# Mutating a nanobody against a GNAT family acetyltransferase

The target was an acetyltransferase (GNAT) family protein from Eubacteriales.

Target sequence: MVAYYLDNRKIVGYYSLLLQEDNQCELNNLSVLPDYRHNNIGTALLNDAFIRAKNMGCVKINIGIVEENKILRKWYEDNGFTHTGIKKYDFFPFTCGYMEKPLQSKF

Starting nanobody, numbered sequentially rather than by an antibody scheme: QLQLVESGGGLVQAGGSLRLSCTASGSAFLMGWFRQGPGKEREFVASIESNGGGTYYVDSVKGRFTISRDNAKNTLYLQMNSLKSEDTAVYYCAAVENLGGDSRLHWGKGTRVTVSS

Predicted structure:
Amino acid sequence: MVAYYLDNRKIVGYYSLLLQEDNQCELNNLSVLPDYRHNNIGTALLNDAFIRAKNMGCVKINIGIVEENKILRKWYEDNGFTHTGIKKYDFFPFTCGYMEKPLQSKF
Amino acid sequence: QLQLVESGGGLVQAGGSLRLSCTASGSAFLMGWFRQGPGKEREFVASIESNGGGTYYVDSVKGRFTISRDNAKNTLYLQMNSLKSEDTAVYYCAAVENLGGDSRLHWGKGTRVTVSS
């Protein structure tokens, strides 16, 4: 599943969702064109992704991050994601991190 | 299985430019380029995060190479400018697939770049 954000019929933002086992979704390819960043388009796409994942029956959204990208990690944390683990590959000069956000309507 | 197919390699004169492409059969949260020169070990070149993140480069290519991706085409690019003979290598596309609490590293078959003086 893929979603687009449009401005004057131009695609300026994008994300995809992949349904996984145990009613989980993975959010991928969330991006906004550089000239359109800092206009809350990323947050709008992320909130749309939450709604769509919930409608697909997902109880949780998963993402991967580069652990050393503290700005992006903070942004996802501010949007209700929590850090759940890491994995280091010898070939990369950085560490892969994993984050998740529950989508249950019950508090 | 996530499959990665590189293209765009070839013979280019020093100081020239070349653009590599890698098409993925599925999504990955992290994609990148590695290279292996003659008689050398495989080394990291550049990577890009899929979820609003940044780009990363080995120092030897900063200012000359630019990594980008087209999410709609599920395609990764490496624009290589000001090429040097030391850039001669087989270039491999790599992707890290998130498996919900685990991950898997995938490699392409590689594309050869030869920089002639």
């Amino acid at each position: 599943m893929v979603a687009y954000y449009l401005d004057n019929r131009k695609i300026v933002g994008y994300y995809s969702l992949l349904l996984q086992e145990d009613n989980q979704c993975e959010l991928n390819n969330l991006s906004v064109l550089p000239d359109y960043r800092h206009n809350n388009i990323g947050t709008a796409l992320l909130n749309d992704a939450f709604i769509r994942a919930k409608n697909m029956g997902c109880v949780k959204i998963n993402i991967g991050i580069v652990e050393e990208n503290k700005i992006l990690r903070k942004w996802y944390e501010d949007n209700g994601f929590t850090h759940t683990g890491i994995k280091k590959y010898d070939f990369f000069p950085f560490t892969c991190g994993y984050m998740e956000k529950p989508l249950q309507s019950k508090f | 299985q996530l499959q990665l197919v590189e293209s765009g390699g070839g013979l280019v004169q020093a100081g020239g430019s070349l653009r590599l492409s890698c098409t993925a059969s599925g999504s990955a949260f992290l994609m990148g380029w590695f290279r292996q020169g003659p008689g050398k070990e495989r080394e990291f070149v550049a990577s890009i995060e899929s979820n609003g993140g940044g780009t990363y480069y080995v120092d030897s290519v900063k200012g000359r190479f630019t990594i980008s991706r087209d999410n709609a085409k599920n395609t990764l690019y490496l624009q290589m400018n000001s090429l040097k003979s030391e850039d001669t290598a087989v270039y491999y596309c790599a992707a890290v697939e998130n498996l919900g609490g685990d991950s898997r590293l995938h490699w392409g078959k590689g594309t050869r770049v030869t920089v002639s003086s």

Every structure and effect described here was predicted by computation, not measured.

## Step 1: Y56->L

Y56->L left predicted affinity about as it was, and the starting design remained the incumbent. The binder's tyrosine had rested against target V66 and F94, while leucine met P93 and F94, apparently an even trade of nonpolar contacts.

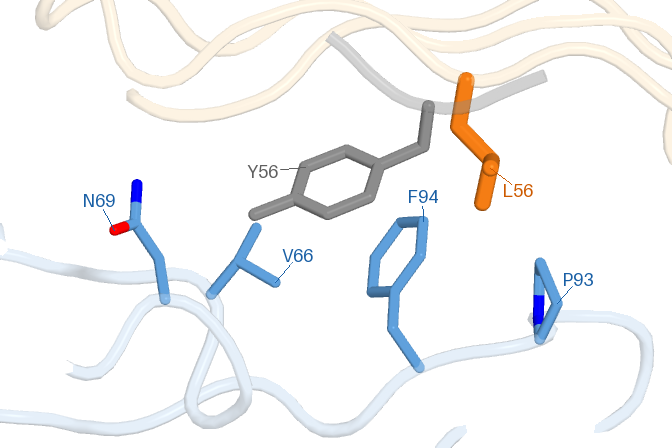
Y56->L near target V66, P93 and F94, with the old side chain gray, the new one orange and target residues blue. Here and below, any dashes link polar atoms that lie close in one sampled model; the discussion ignores those that don't recur across predictions.

## Step 2: E49->W, N51->V, S103->Y, R104->V

These mutations were predicted to reduce binding greatly. Binder E49, N51 and S103 had all made hydrogen bonds to the target, which bulkier or greasier replacements plausibly disrupted. The variant could not be placed reliably, so its own contacts were unknown.

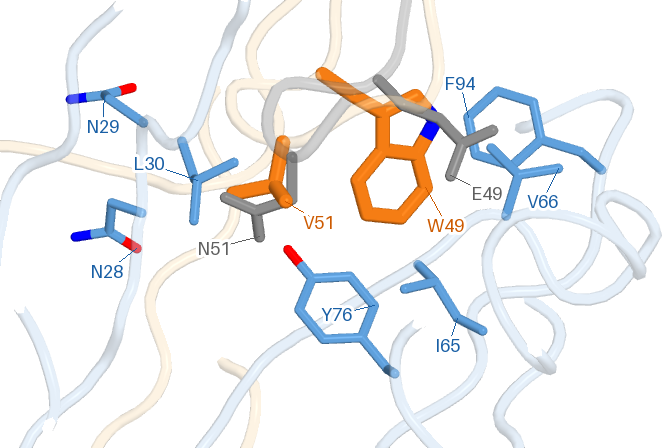
N51->V and E49->W near target N29, L30 and V66.

## Step 3: S47->D, L99->Y, L105->V

This variant was expected to bind less tightly than the incumbent. Binder S47 had lain against target F94, and binder L105 against target Y89, F91 and F92. No dependable pose emerged, but a charge beside those rings may have been costly.

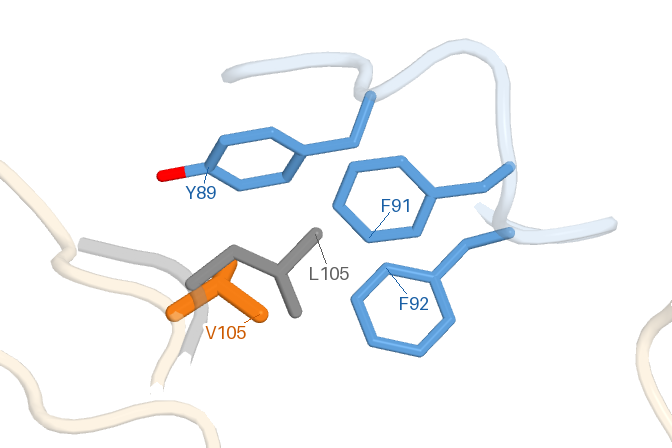
L105->V beside target Y89, F91 and F92.

## Step 4: N98->L

With N98->L, the modelled binder held the target more firmly and became the incumbent. Leucine kept asparagine's contacts with target E26 and Y98 and added N62 and I63, suggesting that these strands suited a nonpolar side chain. The backbone of binder R104 also gained a hydrogen bond to target Y89.

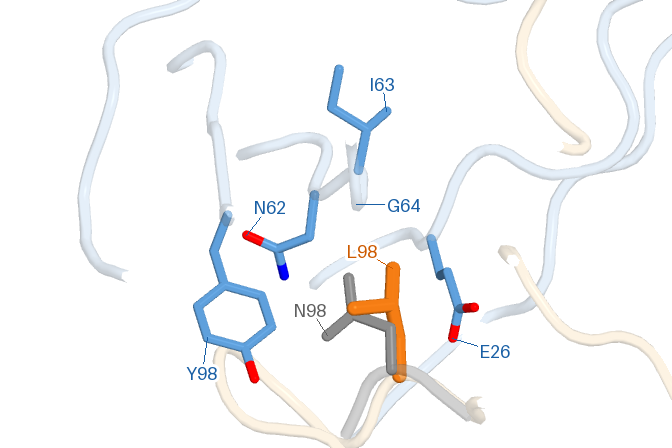
N98->L among target E26, N62, I63 and Y98.

## Step 5: F29->L, V96->I, R104->F

The computed hold became far looser, with no trustworthy pose. Binder F29 had covered target G64, I65 and C96. A flat ring can lie closely over glycine, so losing it may have hurt, although the other mutations could share the blame.

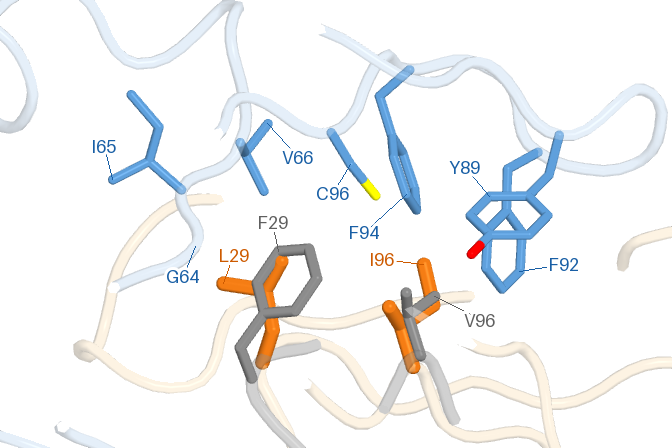
F29->L and V96->I near target G64, I65, Y89 and F92.

## Step 6: E49->R, G54->R, L99->V, R104->K

Binding was expected to fall sharply relative to the incumbent. Binder E49 had hydrogen-bonded to target N69 and the V66 backbone, and arginine cannot replace glutamate as an acceptor. With the variant's placement uncertain, that explanation stayed tentative.

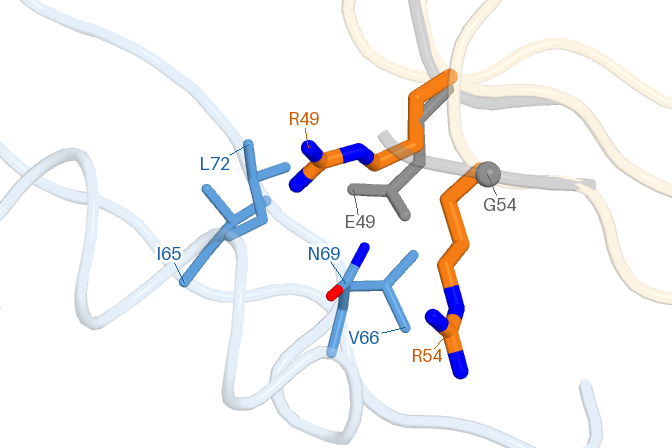
E49->R and G54->R near target V66 and N69, with the variant laid onto the incumbent's pose.

## Step 7: F29->Y, S47->L, L105->F

This trio improved predicted affinity and was carried forward. Binder Y29 kept the old ring's partners, while binder L47 added target F92 and binder F105 added target F91. Fuller coverage of that aromatic loop may have helped, though this step isolated no single cause.

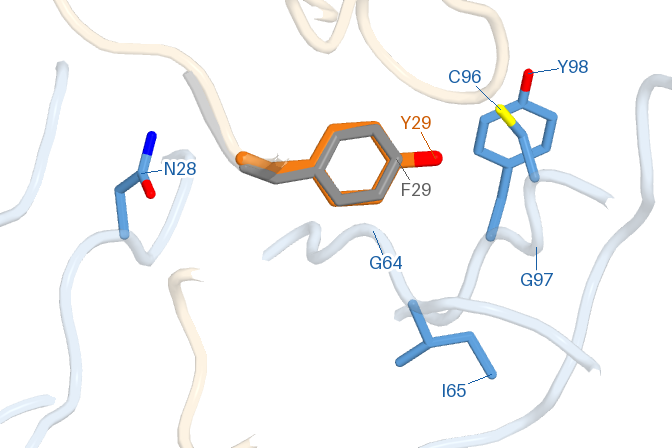
F29->Y beside target G64, I65 and C96.

## Step 8: L47->H, Y56->P, L98->I, F105->Q

The prediction was much reduced binding. The pose shifted, and binder I98 moved from target E26, N62 and I63 toward G64, I65 and V66. Binder H47 lost target F92, while binder P56 and Q105 made little contact, suggesting a weakened grip on the aromatic loop.

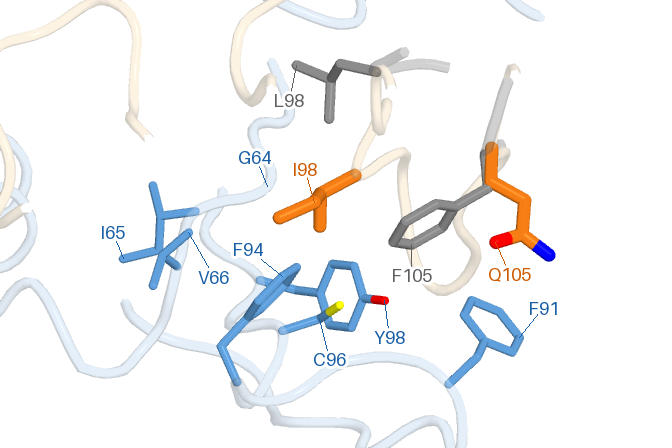
L98->I and F105->Q near target G64, F91 and Y98, with the old binder laid onto the new pose.

## Step 9: Y29->F

This reversion was expected to bind far less tightly than the incumbent. Without its hydroxyl, the ring lost target C96, and binder S50 and N51 lost hydrogen bonds to target N28 and L27, respectively. Tyrosine had shown no hydrogen bond to the target, so its benefit here may have been indirect.

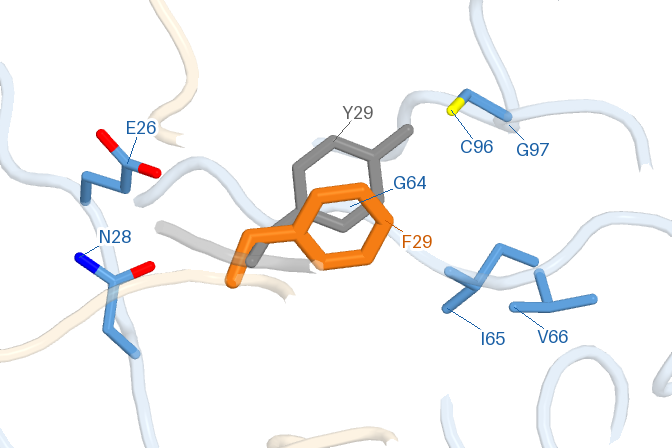
Y29->F near target N28, G64, I65 and C96.

## Step 10: Y29->F, L47->S, G54->R, F105->A

With these mutations, the modelled binder held the target more firmly and became the incumbent. Binder R54 leaned on and hydrogen-bonded to target N69, which glycine had only grazed. The smaller binder S47 and A105 gave up aromatic contacts, but binder L30 and F44 picked up target F94 and F92, respectively.

This time binder F29 kept target C96. Both Y29->F and G54->R had appeared in losing variants, a reminder that an outcome belongs to the whole combination.

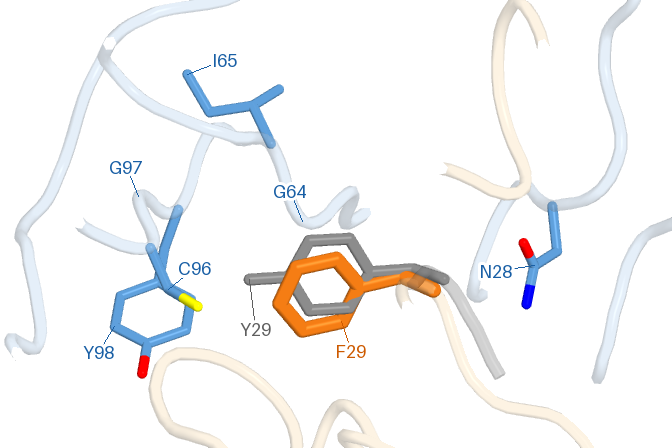
Y29->F beside target G64, I65, C96 and Y98.

## Step 11: S50->A

S50->A loosened the computed hold. Serine had hydrogen-bonded to target N28 and rested against N29, whereas alanine only brushed them. Since only a hydroxyl was removed, that small polar group probably mattered.

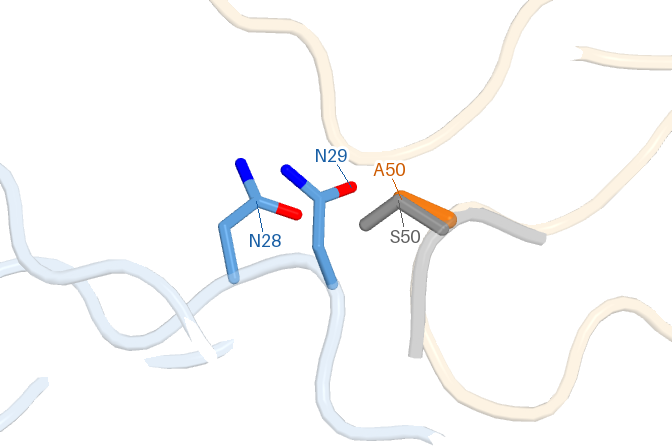
S50->A beside target N28 and N29.

## Step 12: A28->N, L30->M, S50->L

Binding was expected to drop far below the incumbent's. Binder positions 28 and 30 kept their partners, but leucine at 50 lost the hydrogen bond to target N28. Step 11 made that a likely contributor, though contacts also changed elsewhere.

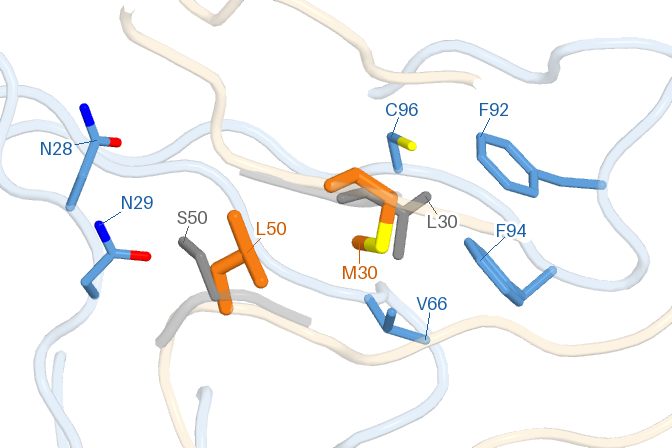
L30->M and S50->L near target N28, N29, V66 and F94.

## Step 13: G52->P

G52->P greatly weakened predicted affinity. Glycine had shared a backbone-to-backbone hydrogen bond with target L30, while proline met target R37 and L72 instead. Proline is rigid and lacks an amide hydrogen, either of which could have broken the pairing.

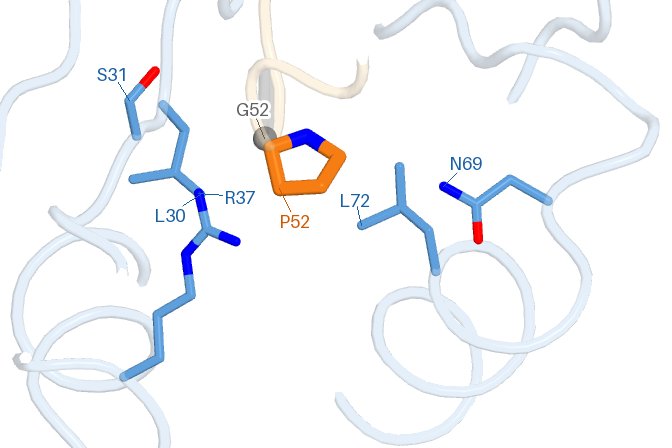
G52->P near target L30, R37 and L72.

## Step 14: N51->S, R54->T, G100->Y, A105->M

These mutations were predicted to reduce binding. Binder N51 had hydrogen-bonded to the backbone of target L27, N29 and L30, but serine reached only the last. Binder T54 kept the bond to target N69 without the packing. New contacts from binder Y100 and M105 apparently did not compensate.

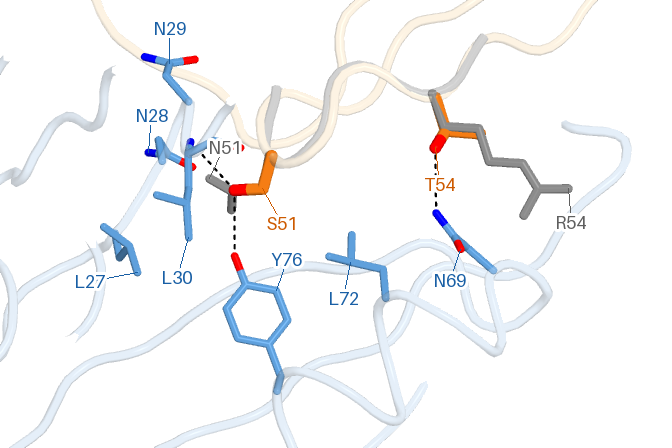
N51->S and R54->T near target L27, N29, L30 and N69.

## Step 15: S50->D, G100->R, D102->Y

This variant was expected to bind much less tightly than the incumbent. Binder R100 gained a salt bridge to target E21, but replacing binder D102 removed one to target K87. Binder D50 bonded to target N29's backbone instead of N28, and neighbouring binder N51 lost contacts, suggesting a disturbed polar network.

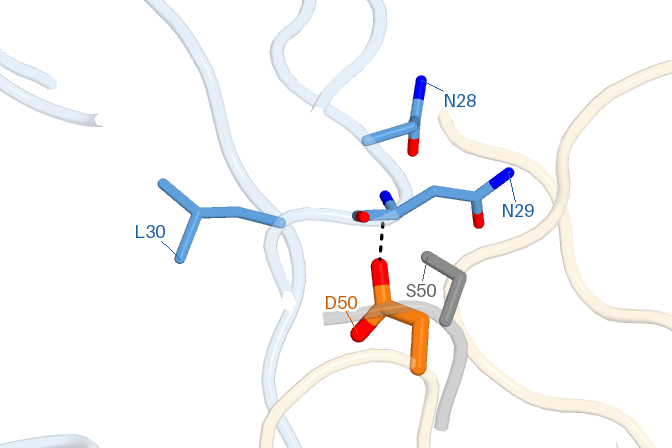
S50->D beside target N28, N29 and L30.

## Step 16: E97->Q, R104->K, A105->L

With these mutations, the modelled binder held the target far less firmly. Binder L105 added target F91, but position 104 lost its backbone hydrogen bond to target Y89. Binder position 97 had no stable contact either way. These modest local changes did not readily explain so large a loss.

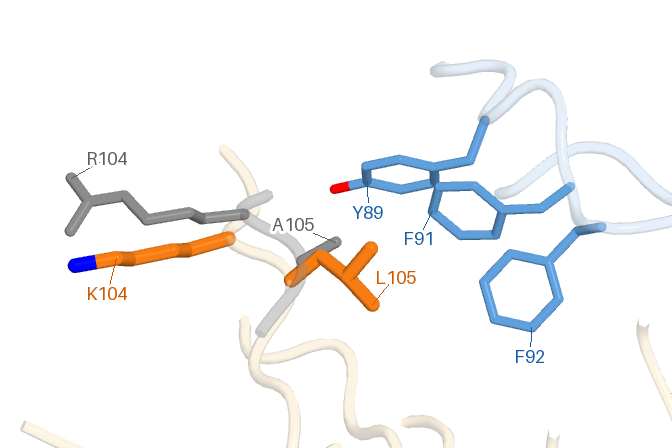
A105->L and R104->K beside target Y89, F91 and F92.

## Step 17: F29->Y, R54->Y, L98->R

The computed hold was much looser. Binder R98 lost target N62 and I63, the contacts leucine had gained in step 4, and binder Y54 lost the hydrogen bond to target N69. These losses probably outweighed binder Y29's added contact with target Y98.

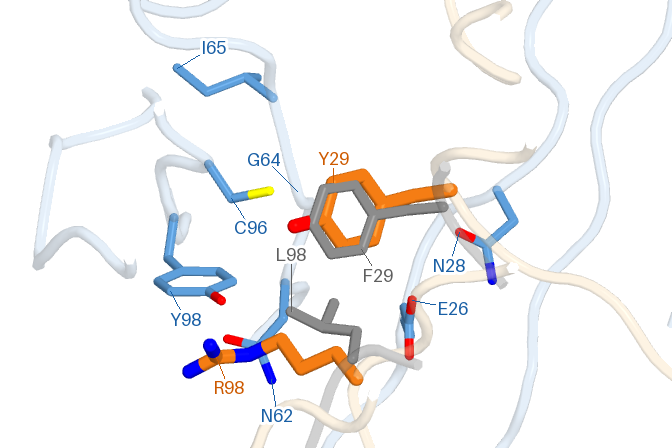
L98->R and F29->Y near target E26, N62, G64 and Y98.

## Step 18: S50->D, N51->G, G100->F, G101->L

Binding was expected to decrease steeply relative to the incumbent. No reliable pose was available to inspect, but replacing binder S50 and N51 together plausibly disrupted their hydrogen bonds to target residues 27 to 30.

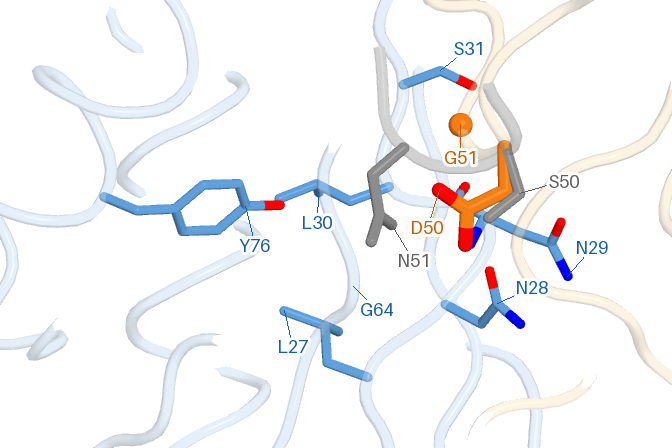
N51->G and S50->D near target L27, N28, N29 and L30, with the variant laid onto the incumbent's pose.

## The resulting design and the target's preferences

The best design came from step 10 and was predicted to bind far better than the start. Its net mutations were G54->R, N98->L and L105->A.

Final sequence: QLQLVESGGGLVQAGGSLRLSCTASGSAFLMGWFRQGPGKEREFVASIESNGGRTYYVDSVKGRFTISRDNAKNTLYLQMNSLKSEDTAVYYCAAVELLGGDSRAHWGKGTRVTVSS

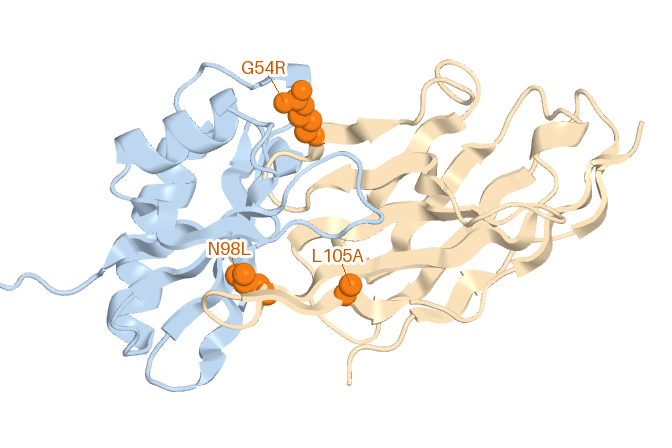
The final complex, with the target pale blue, the binder pale orange and side chains that differ from the start as orange spheres.

The predictions favored a compact polar segment against target residues 27 to 30: a hydroxyl at binder S50, an amide at N51 and glycine at 52. Single mutations supported S50 and G52, while the case for N51 rested on contacts and combined mutations. Nearby, binder E49 and R54 supplied hydrogen bonds to target N69.

On the target's strands, the predictions favored leucine at binder 98, against target N62 and I63, and an aromatic ring at binder 29, over target G64, I65 and C96. Whether phenylalanine sufficed there seemed to depend on the rest of the binder.

The target's aromatic loop, Y89 to F94, was covered by nonpolar binder L30, F34, F44, V96 and W107, with binder D102, S103 and R104 making polar contacts at its edge. Binder position 56 tolerated leucine, and both phenylalanine and alanine at 105 appeared in improved designs, so extra bulk was no dependable gain.

The predictions argued against proline at binder 52 and against removing the hydroxyl at 50. Less certainly, because those mutations came in groups, they disfavored replacing binder E49 or N51, losing the ring at 29, and putting a charge at 47 or 98.